Biochemist: The target comes from a Pseudomonas tyrosine-type recombinase/integrase: MPERDVLLLWLTHTTGLRVTELAQLEISNVLHPSGSVRSEVHLSSAITKGARARNVYLTHARCIDALKRWLDVRLQRGWGGGWI

The starting binder is a nanobody, numbered sequentially along its chain: QVQLQESGGGLVQAGGSLRLSCAASGHTDYIYVTGWFRQAPGKEREFVGAITKFYGTTSYADSVKDRFTISRDNAKNTVYLEMNNLKPEDTAVYYCAAEGITKYGYRSPRAYNYWGQGTQVTVSS

Folding the sequences together gives this model.
């Protein structure tokens, strides 16, 4: 799915998220219920695979756009939230 | 809290057209998706279509695809359902519904917490 692949590329380049951390992200980690993108994303120790919890920041405009496009694709296909 | 008000229902001949409106008020910033559903007597409420906040991405039930169009006017906080080539089987009470980002699928009525009162659409033969 090209929209997902673009999002994952931007997330890794702009936030430093590891592939294993990306696999654990839920939609609520990155979005407010209003649909706005959270500028600060908390990575719990469960997401970091037992490493120290930390925050990453979603501030790059291209990354935010990629997230919104992927979300619309997911909703169009009838998929809910959960894992990215 | 979000309030929704449908309008535009009525009686129309088969092959005709009708446009429904769903006006939203209150905490409209929290709306990500607006969906249209319909319920015929003795049947369960079924998905008709939906539109999203960011890019206006639409999705439709197969039974109405290519006949119905959903659009929005963000300045008026209003979503429209344009129904063309109407058939007697389109007869139902039409509801709009709204919700924020959730983990549930938006084709299901259970995904939505905010509903309008409904507007009757009757398509005569």
């Amino acid at each position: 799915m090209p929209e997902r692949d673009v999002l994952l590329l931007w997330l890794t380049h702009t936030t430093g998220l590891r592939v294993t951390e990306l696999a654990q992200l839920e939609i609520s980690n990155v979005l407010h219920p209003s649909g706005s993108v959270r500028s600060e994303v908390h990575l719990s120790s469960a997401i970091t695979k037992g490493a120290r919890a930390r925050n990453v920041y979603l501030t790059h405009a291209r990354c935010i756009d990629a997230l919104k496009r992927w979300l619309d694709v997911r909703l169009q296909r009838g998929w809910g939230g959960g894992w990215i | 809290q979000v309030q929704l008000q449908e309008s535009g229902g009525g009686l129309v001949q088969a092959g005709g057209s009708l446009r429904l409106s769903c006006a939203a008020s209150g905490h409209t910033d929290y709306i990500y998706v607006t969906g249209w559903f319909r319920q015929a007597p003795g049947k369960e409420r079924e998905f008709v279509g939906a539109i999203t906040k960011f890019y206006g991405t639409t999705s439709y039930a197969d039974s109405v695809k290519d006949r119905f169009t959903i659009s929005r006017d963000n300045a008026k906080n209003t979503v429209y359902l344009e129904m063309n080539n109407l058939k007697p089987e389109d007869t139902a009470v039409y509801y709009c519904a709204a919700e924020g980002i959730t983990k549930y699928g938006y084709r299901s009525p259970r995904a939505y917490n905010y509903w309008g009162q409904g507007t009757q659409v009757t398509v005569s033969s």

Where does it sit?

Structural biologist: Against the target's helical stretch from D65 to Q76, with helical I27 and the loops L31–G35 and G78–G81 alongside. Every structure and binding outcome here is computed rather than measured. The starting design is our first reference, and any mutant predicted to bind better replaces it.

Biochemist: What does T52I in the nanobody's CDR2 do?

Structural biologist: Predicted binding is reduced. T52 hydrogen-bonds to the target's D72 and rests against D72 and L75, whereas the mutant has no reliable pose. Isoleucine has no hydroxyl to offer the carboxylate, which may explain the loss.

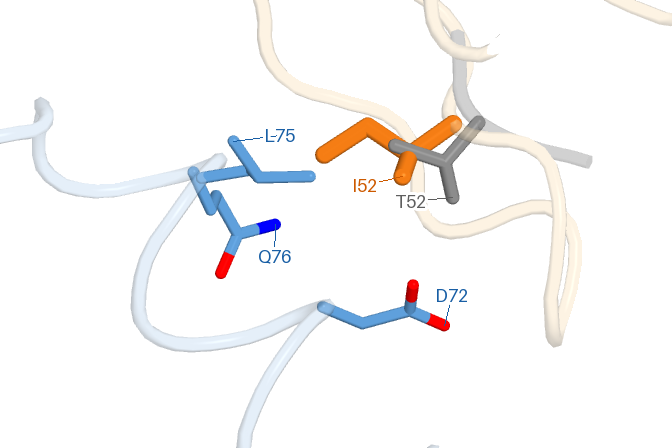
T52I beside target D72, L75 and Q76, with the old side chain gray, the new one orange and target residues blue. Only one of the repeated predictions is pictured each time, with dashes for its possible hydrogen bonds; a bond that most other predictions lack is treated as absent in the text.

Biochemist: And K53T in CDR2, with K103L and Y104N in CDR3?

Structural biologist: This mutant is expected to be a weaker binder. K53 hydrogen-bonds to the backbone of target S34, K103 makes a backbone hydrogen bond with target G81, and Y104 grazes G81. The mutant cannot be placed confidently, and no single substitution can be blamed.

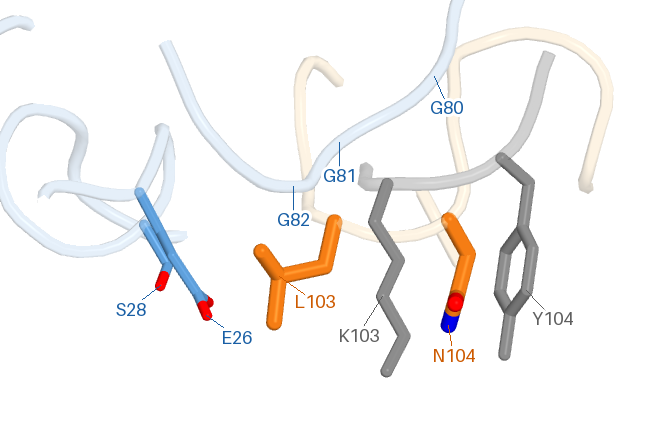
K103L and Y104N with target E26, S28 and G80–G82.

Biochemist: How about Y55H in CDR2 with I101L in CDR3?

Structural biologist: Predicted binding is improved, and the pair becomes the reference. H55 keeps tyrosine's hydrogen bond to target D65 and its packing on K68 and R69. The pose shifts: I101 lay against target I27, L31 and G35 and bonded to P33 through its backbone, while L101 meets W79. Binder Y30, Y32 and F54 gain packing on P33, G35 and L71, respectively, though the Y32–D72 and K103–G81 bonds go. This mutant cannot apportion the credit.

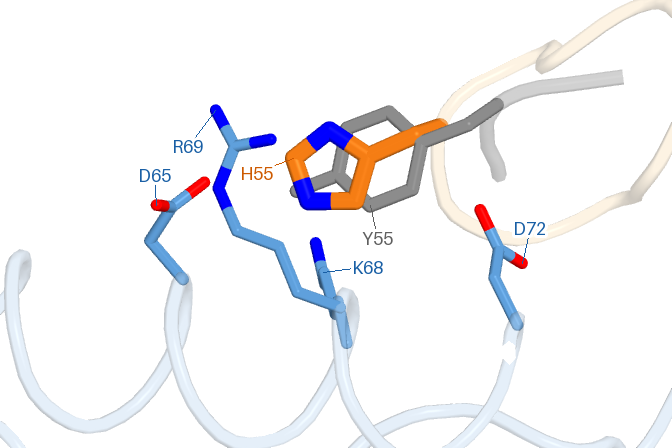
Y55H with target D65, K68, R69 and D72.

Biochemist: What happens with L101Y?

Structural biologist: It is predicted to impair binding severely. Leucine's packing on target W79 gives way to an uncertain pose. A larger, rigid ring with a polar tip may not fit where the aliphatic side chain does.

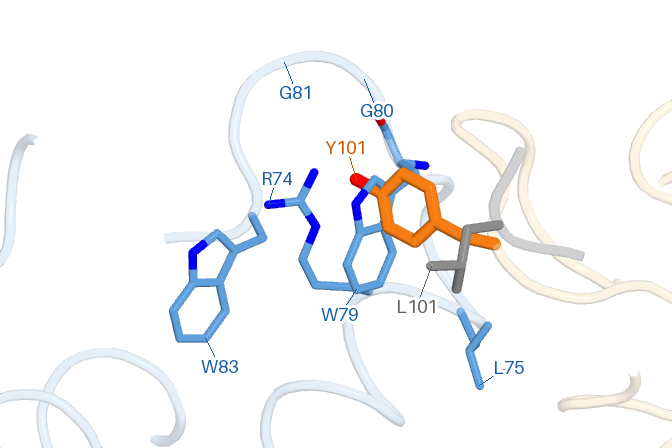
L101Y laid onto the earlier pose, with target R74, L75, W79, G80, G81 and W83.

Biochemist: Take D29H and Y32T in CDR1, together with H55F.

Structural biologist: Predicted binding is greatly reduced, with no dependable pose. In the reference, D29 touches target S34, Y32 lies on G35 and L75, and H55 bonds to D65. Threonine offers less packing surface and phenylalanine cannot make that hydrogen bond, but their effects aren't separable from each other or from D29H.

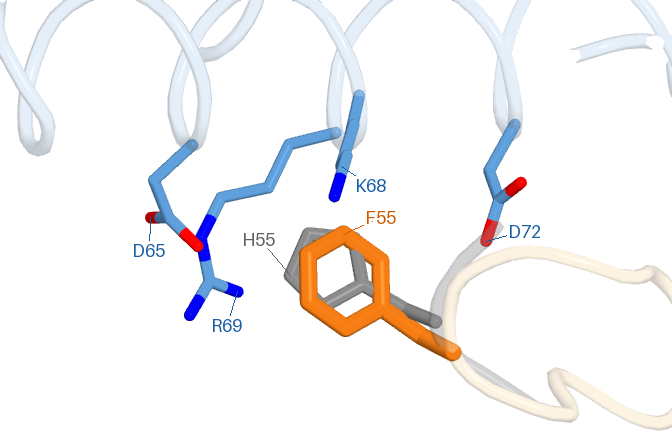
H55F with target D65, K68, R69 and D72.

Biochemist: And T57K in CDR2?

Structural biologist: That is expected to be a stronger binder, so it is carried forward. Threonine's hydrogen bond to target D72 is replaced by lysine packing along D72 and V73. Binder F54 also gains contact with D72, while losing L75. Lysine's longer reach and a positive charge near the aspartate plausibly help, although no salt bridge is evident.

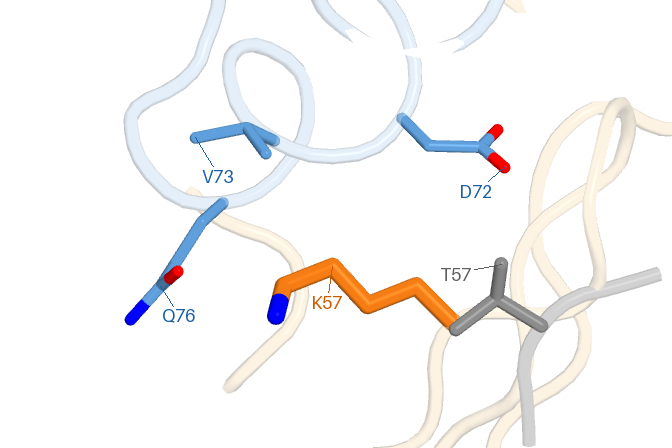
T57K with target D72, V73 and Q76.

Biochemist: What about K103N alone?

Structural biologist: Predicted binding is sharply reduced. K103 only brushes the target's R77–G80, yet the mutant has no convincing pose. Such light contacts don't explain so large an effect.

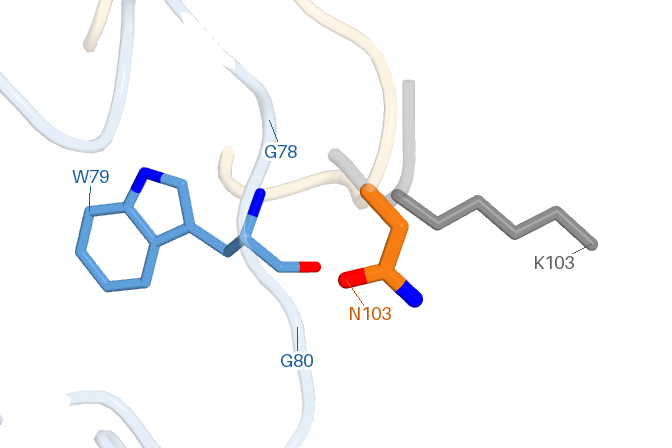
K103N with target G78, W79 and G80.

Biochemist: And D29E with Y106R in CDR3?

Structural biologist: The pair is predicted to impair binding heavily, leaving the pose unresolved. D29 hardly reaches target S34, while Y106 leans on L75 and Q76. Losing that aromatic packing could matter, but neither substitution is isolated.

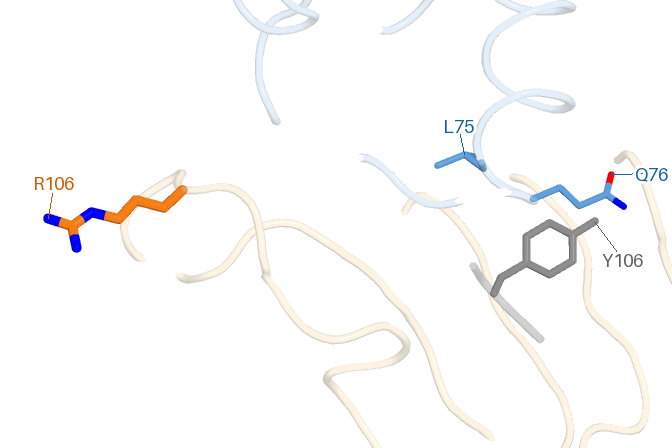
Y106R laid onto the earlier pose, with target L75 and Q76.

Biochemist: How does Y30G in CDR1 fare?

Structural biologist: It is expected to be a much weaker binder. Tyrosine covers target P33 and S34, whereas glycine just skims S34. Binder Y32 also loses its hydrogen bonds to the backbone of H32 and P33, and F54 leaves G35. Aromatic rings pack well on proline, and this one probably steadies its neighbors against that loop.

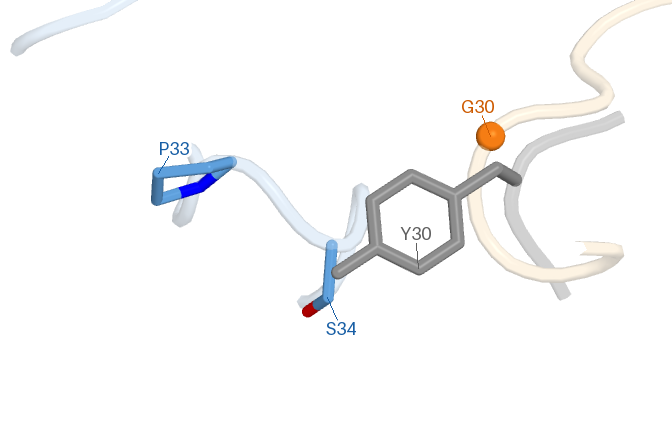
Y30G with target P33 and S34.

Biochemist: Suppose D29E is combined with K103N.

Structural biologist: Predicted binding is reduced. The longer E29 settles against target S34, N103 lightly touches G78–G80 much as lysine does, and binder F54 regains L75. Those contacts don't account for the decline, so the reference remains the T57K mutant.

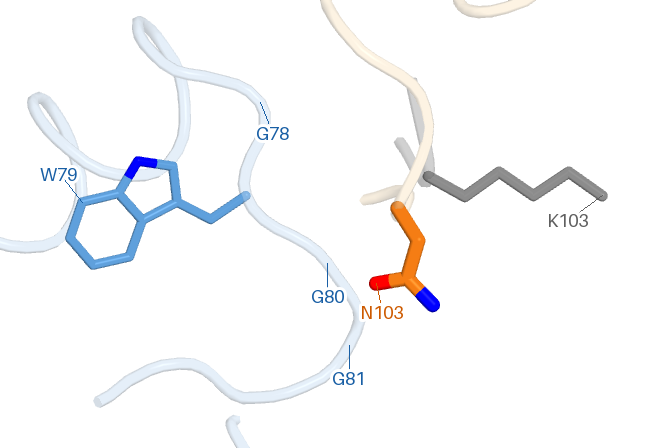
K103N with target G78, W79, G80 and G81.

Biochemist: And E99V, K103N and Y106R together, all in CDR3?

Structural biologist: They are predicted to improve binding, and all three enter the reference. Position 99 has no persistent target contact before or after, and 103 and 106 give up theirs, while binder L101 gains packing on target L31. Both K103N and Y106R appeared in weaker mutants, so context seems to matter. Replacing a charged glutamate with valine might reshape the loop, but E99V is never seen alone.

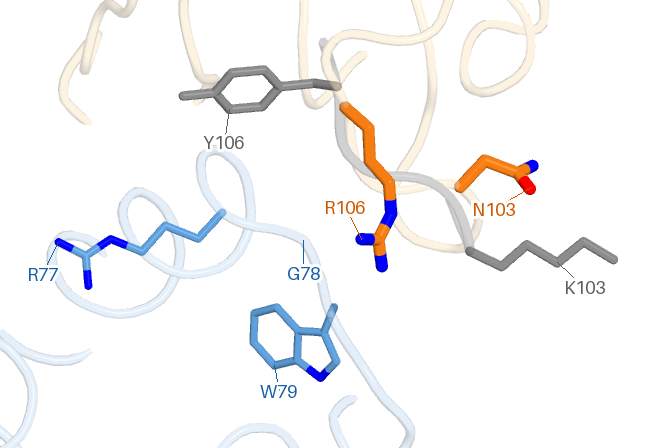
K103N and Y106R with target R77, G78 and W79, the old binder laid onto the new pose.

Biochemist: What does G105D do in that loop?

Structural biologist: Predicted binding is improved, giving a new reference. Glycine skirted target L75, Q76 and G78, and aspartate makes no lasting contact. Its neighbors change partners, though: L101 moves from target I27 and L31 to G80, N103 hydrogen-bonds to G80's backbone, and Y104 forms a backbone bond with G78. Binder K53 loses its bond to S34. The gain looks indirect, perhaps from favoring a CDR3 shape that matches the target's glycine-rich loop.

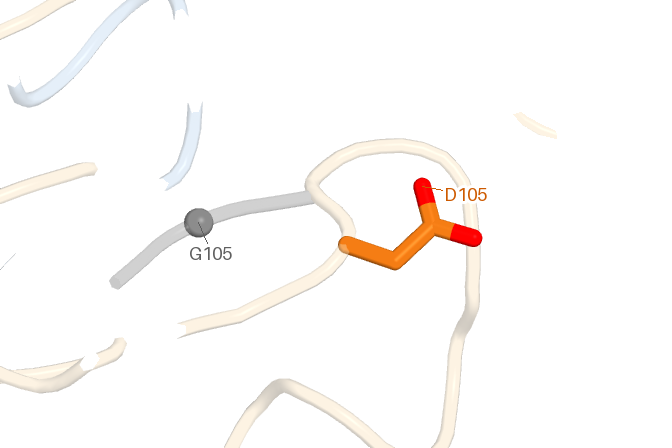
G105D, the old binder laid onto the new pose, with no target residue close enough to draw.

Biochemist: Back in CDR2, what about T52Y?

Structural biologist: It is predicted to impair binding. Tyrosine still contacts target D72, L75 and Q76, but threonine's hydrogen bond to D72 disappears. Despite some new contacts elsewhere, binder D29 and Y30 come away from the P33–S34 loop. Together with T52I, this suggests that the position needs a small side chain with a hydroxyl close to the backbone.

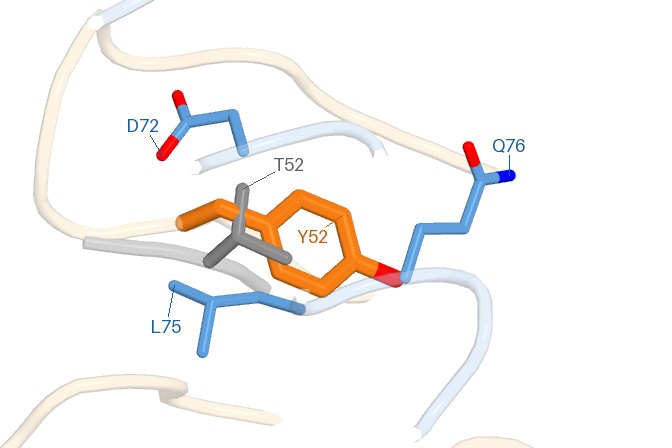
T52Y with target D72, L75 and Q76.

Biochemist: And Y104G?

Structural biologist: This one is expected to be a stronger binder and becomes the reference. Tyrosine's packing on target G78 and its hydrogen bond to L75's backbone go, but the main-chain bond to G78 survives, and binder R106 gains a bond to W79's backbone. Glycine may supply the room or flexibility that lets arginine reach it.

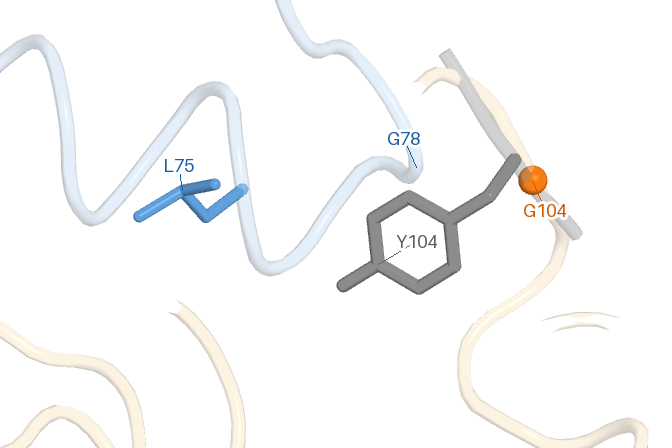
Y104G with target L75 and G78.

Biochemist: What is the outcome of F54S in CDR2?

Structural biologist: Predicted binding is drastically reduced. F54 nestles among target L31, G35, K68, L71, D72 and L75, and its backbone bonds to D72. With serine, no credible pose emerges. A small polar side chain presumably leaves this largely hydrophobic hollow unfilled.

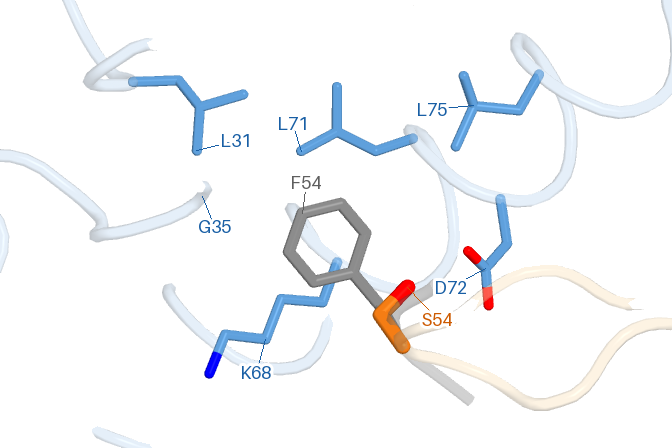
F54S laid onto the earlier pose, with target L31, G35, K68, L71, D72 and L75.

Biochemist: And H55Y, restoring the original residue?

Structural biologist: Predicted binding is essentially unchanged, so H55 stays. Both residues hydrogen-bond to target D65, lie against K68 and R69, and reach D72 through the backbone; tyrosine adds some packing on D65. That hints that I101L mattered more in the earlier pair, though the background has since changed.

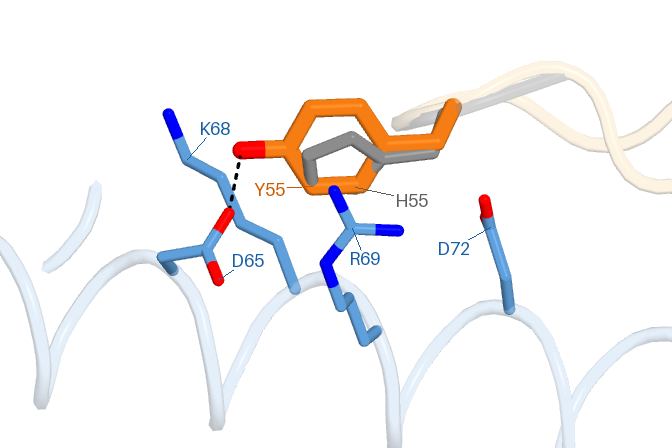
H55Y with target D65, K68, R69 and D72.

Biochemist: Which design comes out best overall?

Structural biologist: The one carrying Y55H, T57K, E99V, I101L, K103N, Y104G, G105D and Y106R. It has a confidently modelled interface and is expected to be a far stronger binder than the start. Its sequence is: QVQLQESGGGLVQAGGSLRLSCAASGHTDYIYVTGWFRQAPGKEREFVGAITKFHGKTSYADSVKDRFTISRDNAKNTVYLEMNNLKPEDTAVYYCAAVGLTNGDRRSPRAYNYWGQGTQVTVSS

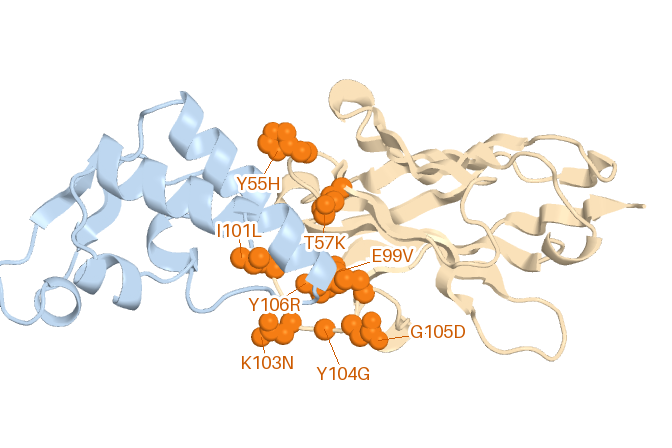
The final complex, with the target pale blue, the binder pale orange and side chains differing from the start as orange spheres.

Biochemist: So what does this target want from a binder?

Structural biologist: The predictions favor a CDR2 that grips the helix around target D72: threonine at binder 52 to bond with it, phenylalanine at 54 in the hydrophobic hollow, histidine or tyrosine at 55 to reach D65, and lysine at 57 along D72, V73 and Q76. In CDR1, Y30 covers target P33 and S34, while Y32 bonds to that loop's backbone.

The target's G78–G80 stretch offers mostly main-chain partners. There the predictions favor leucine at binder 101 for packing, glycine at 104 and an outward-lying D105, in a loop where T102, N103, G104 and R106 hydrogen-bond to the target backbone. They argue against shrinking Y30 or F54, putting isoleucine or tyrosine at 52 or tyrosine at 101, and transplanting N103 or R106 without the surrounding CDR3 changes.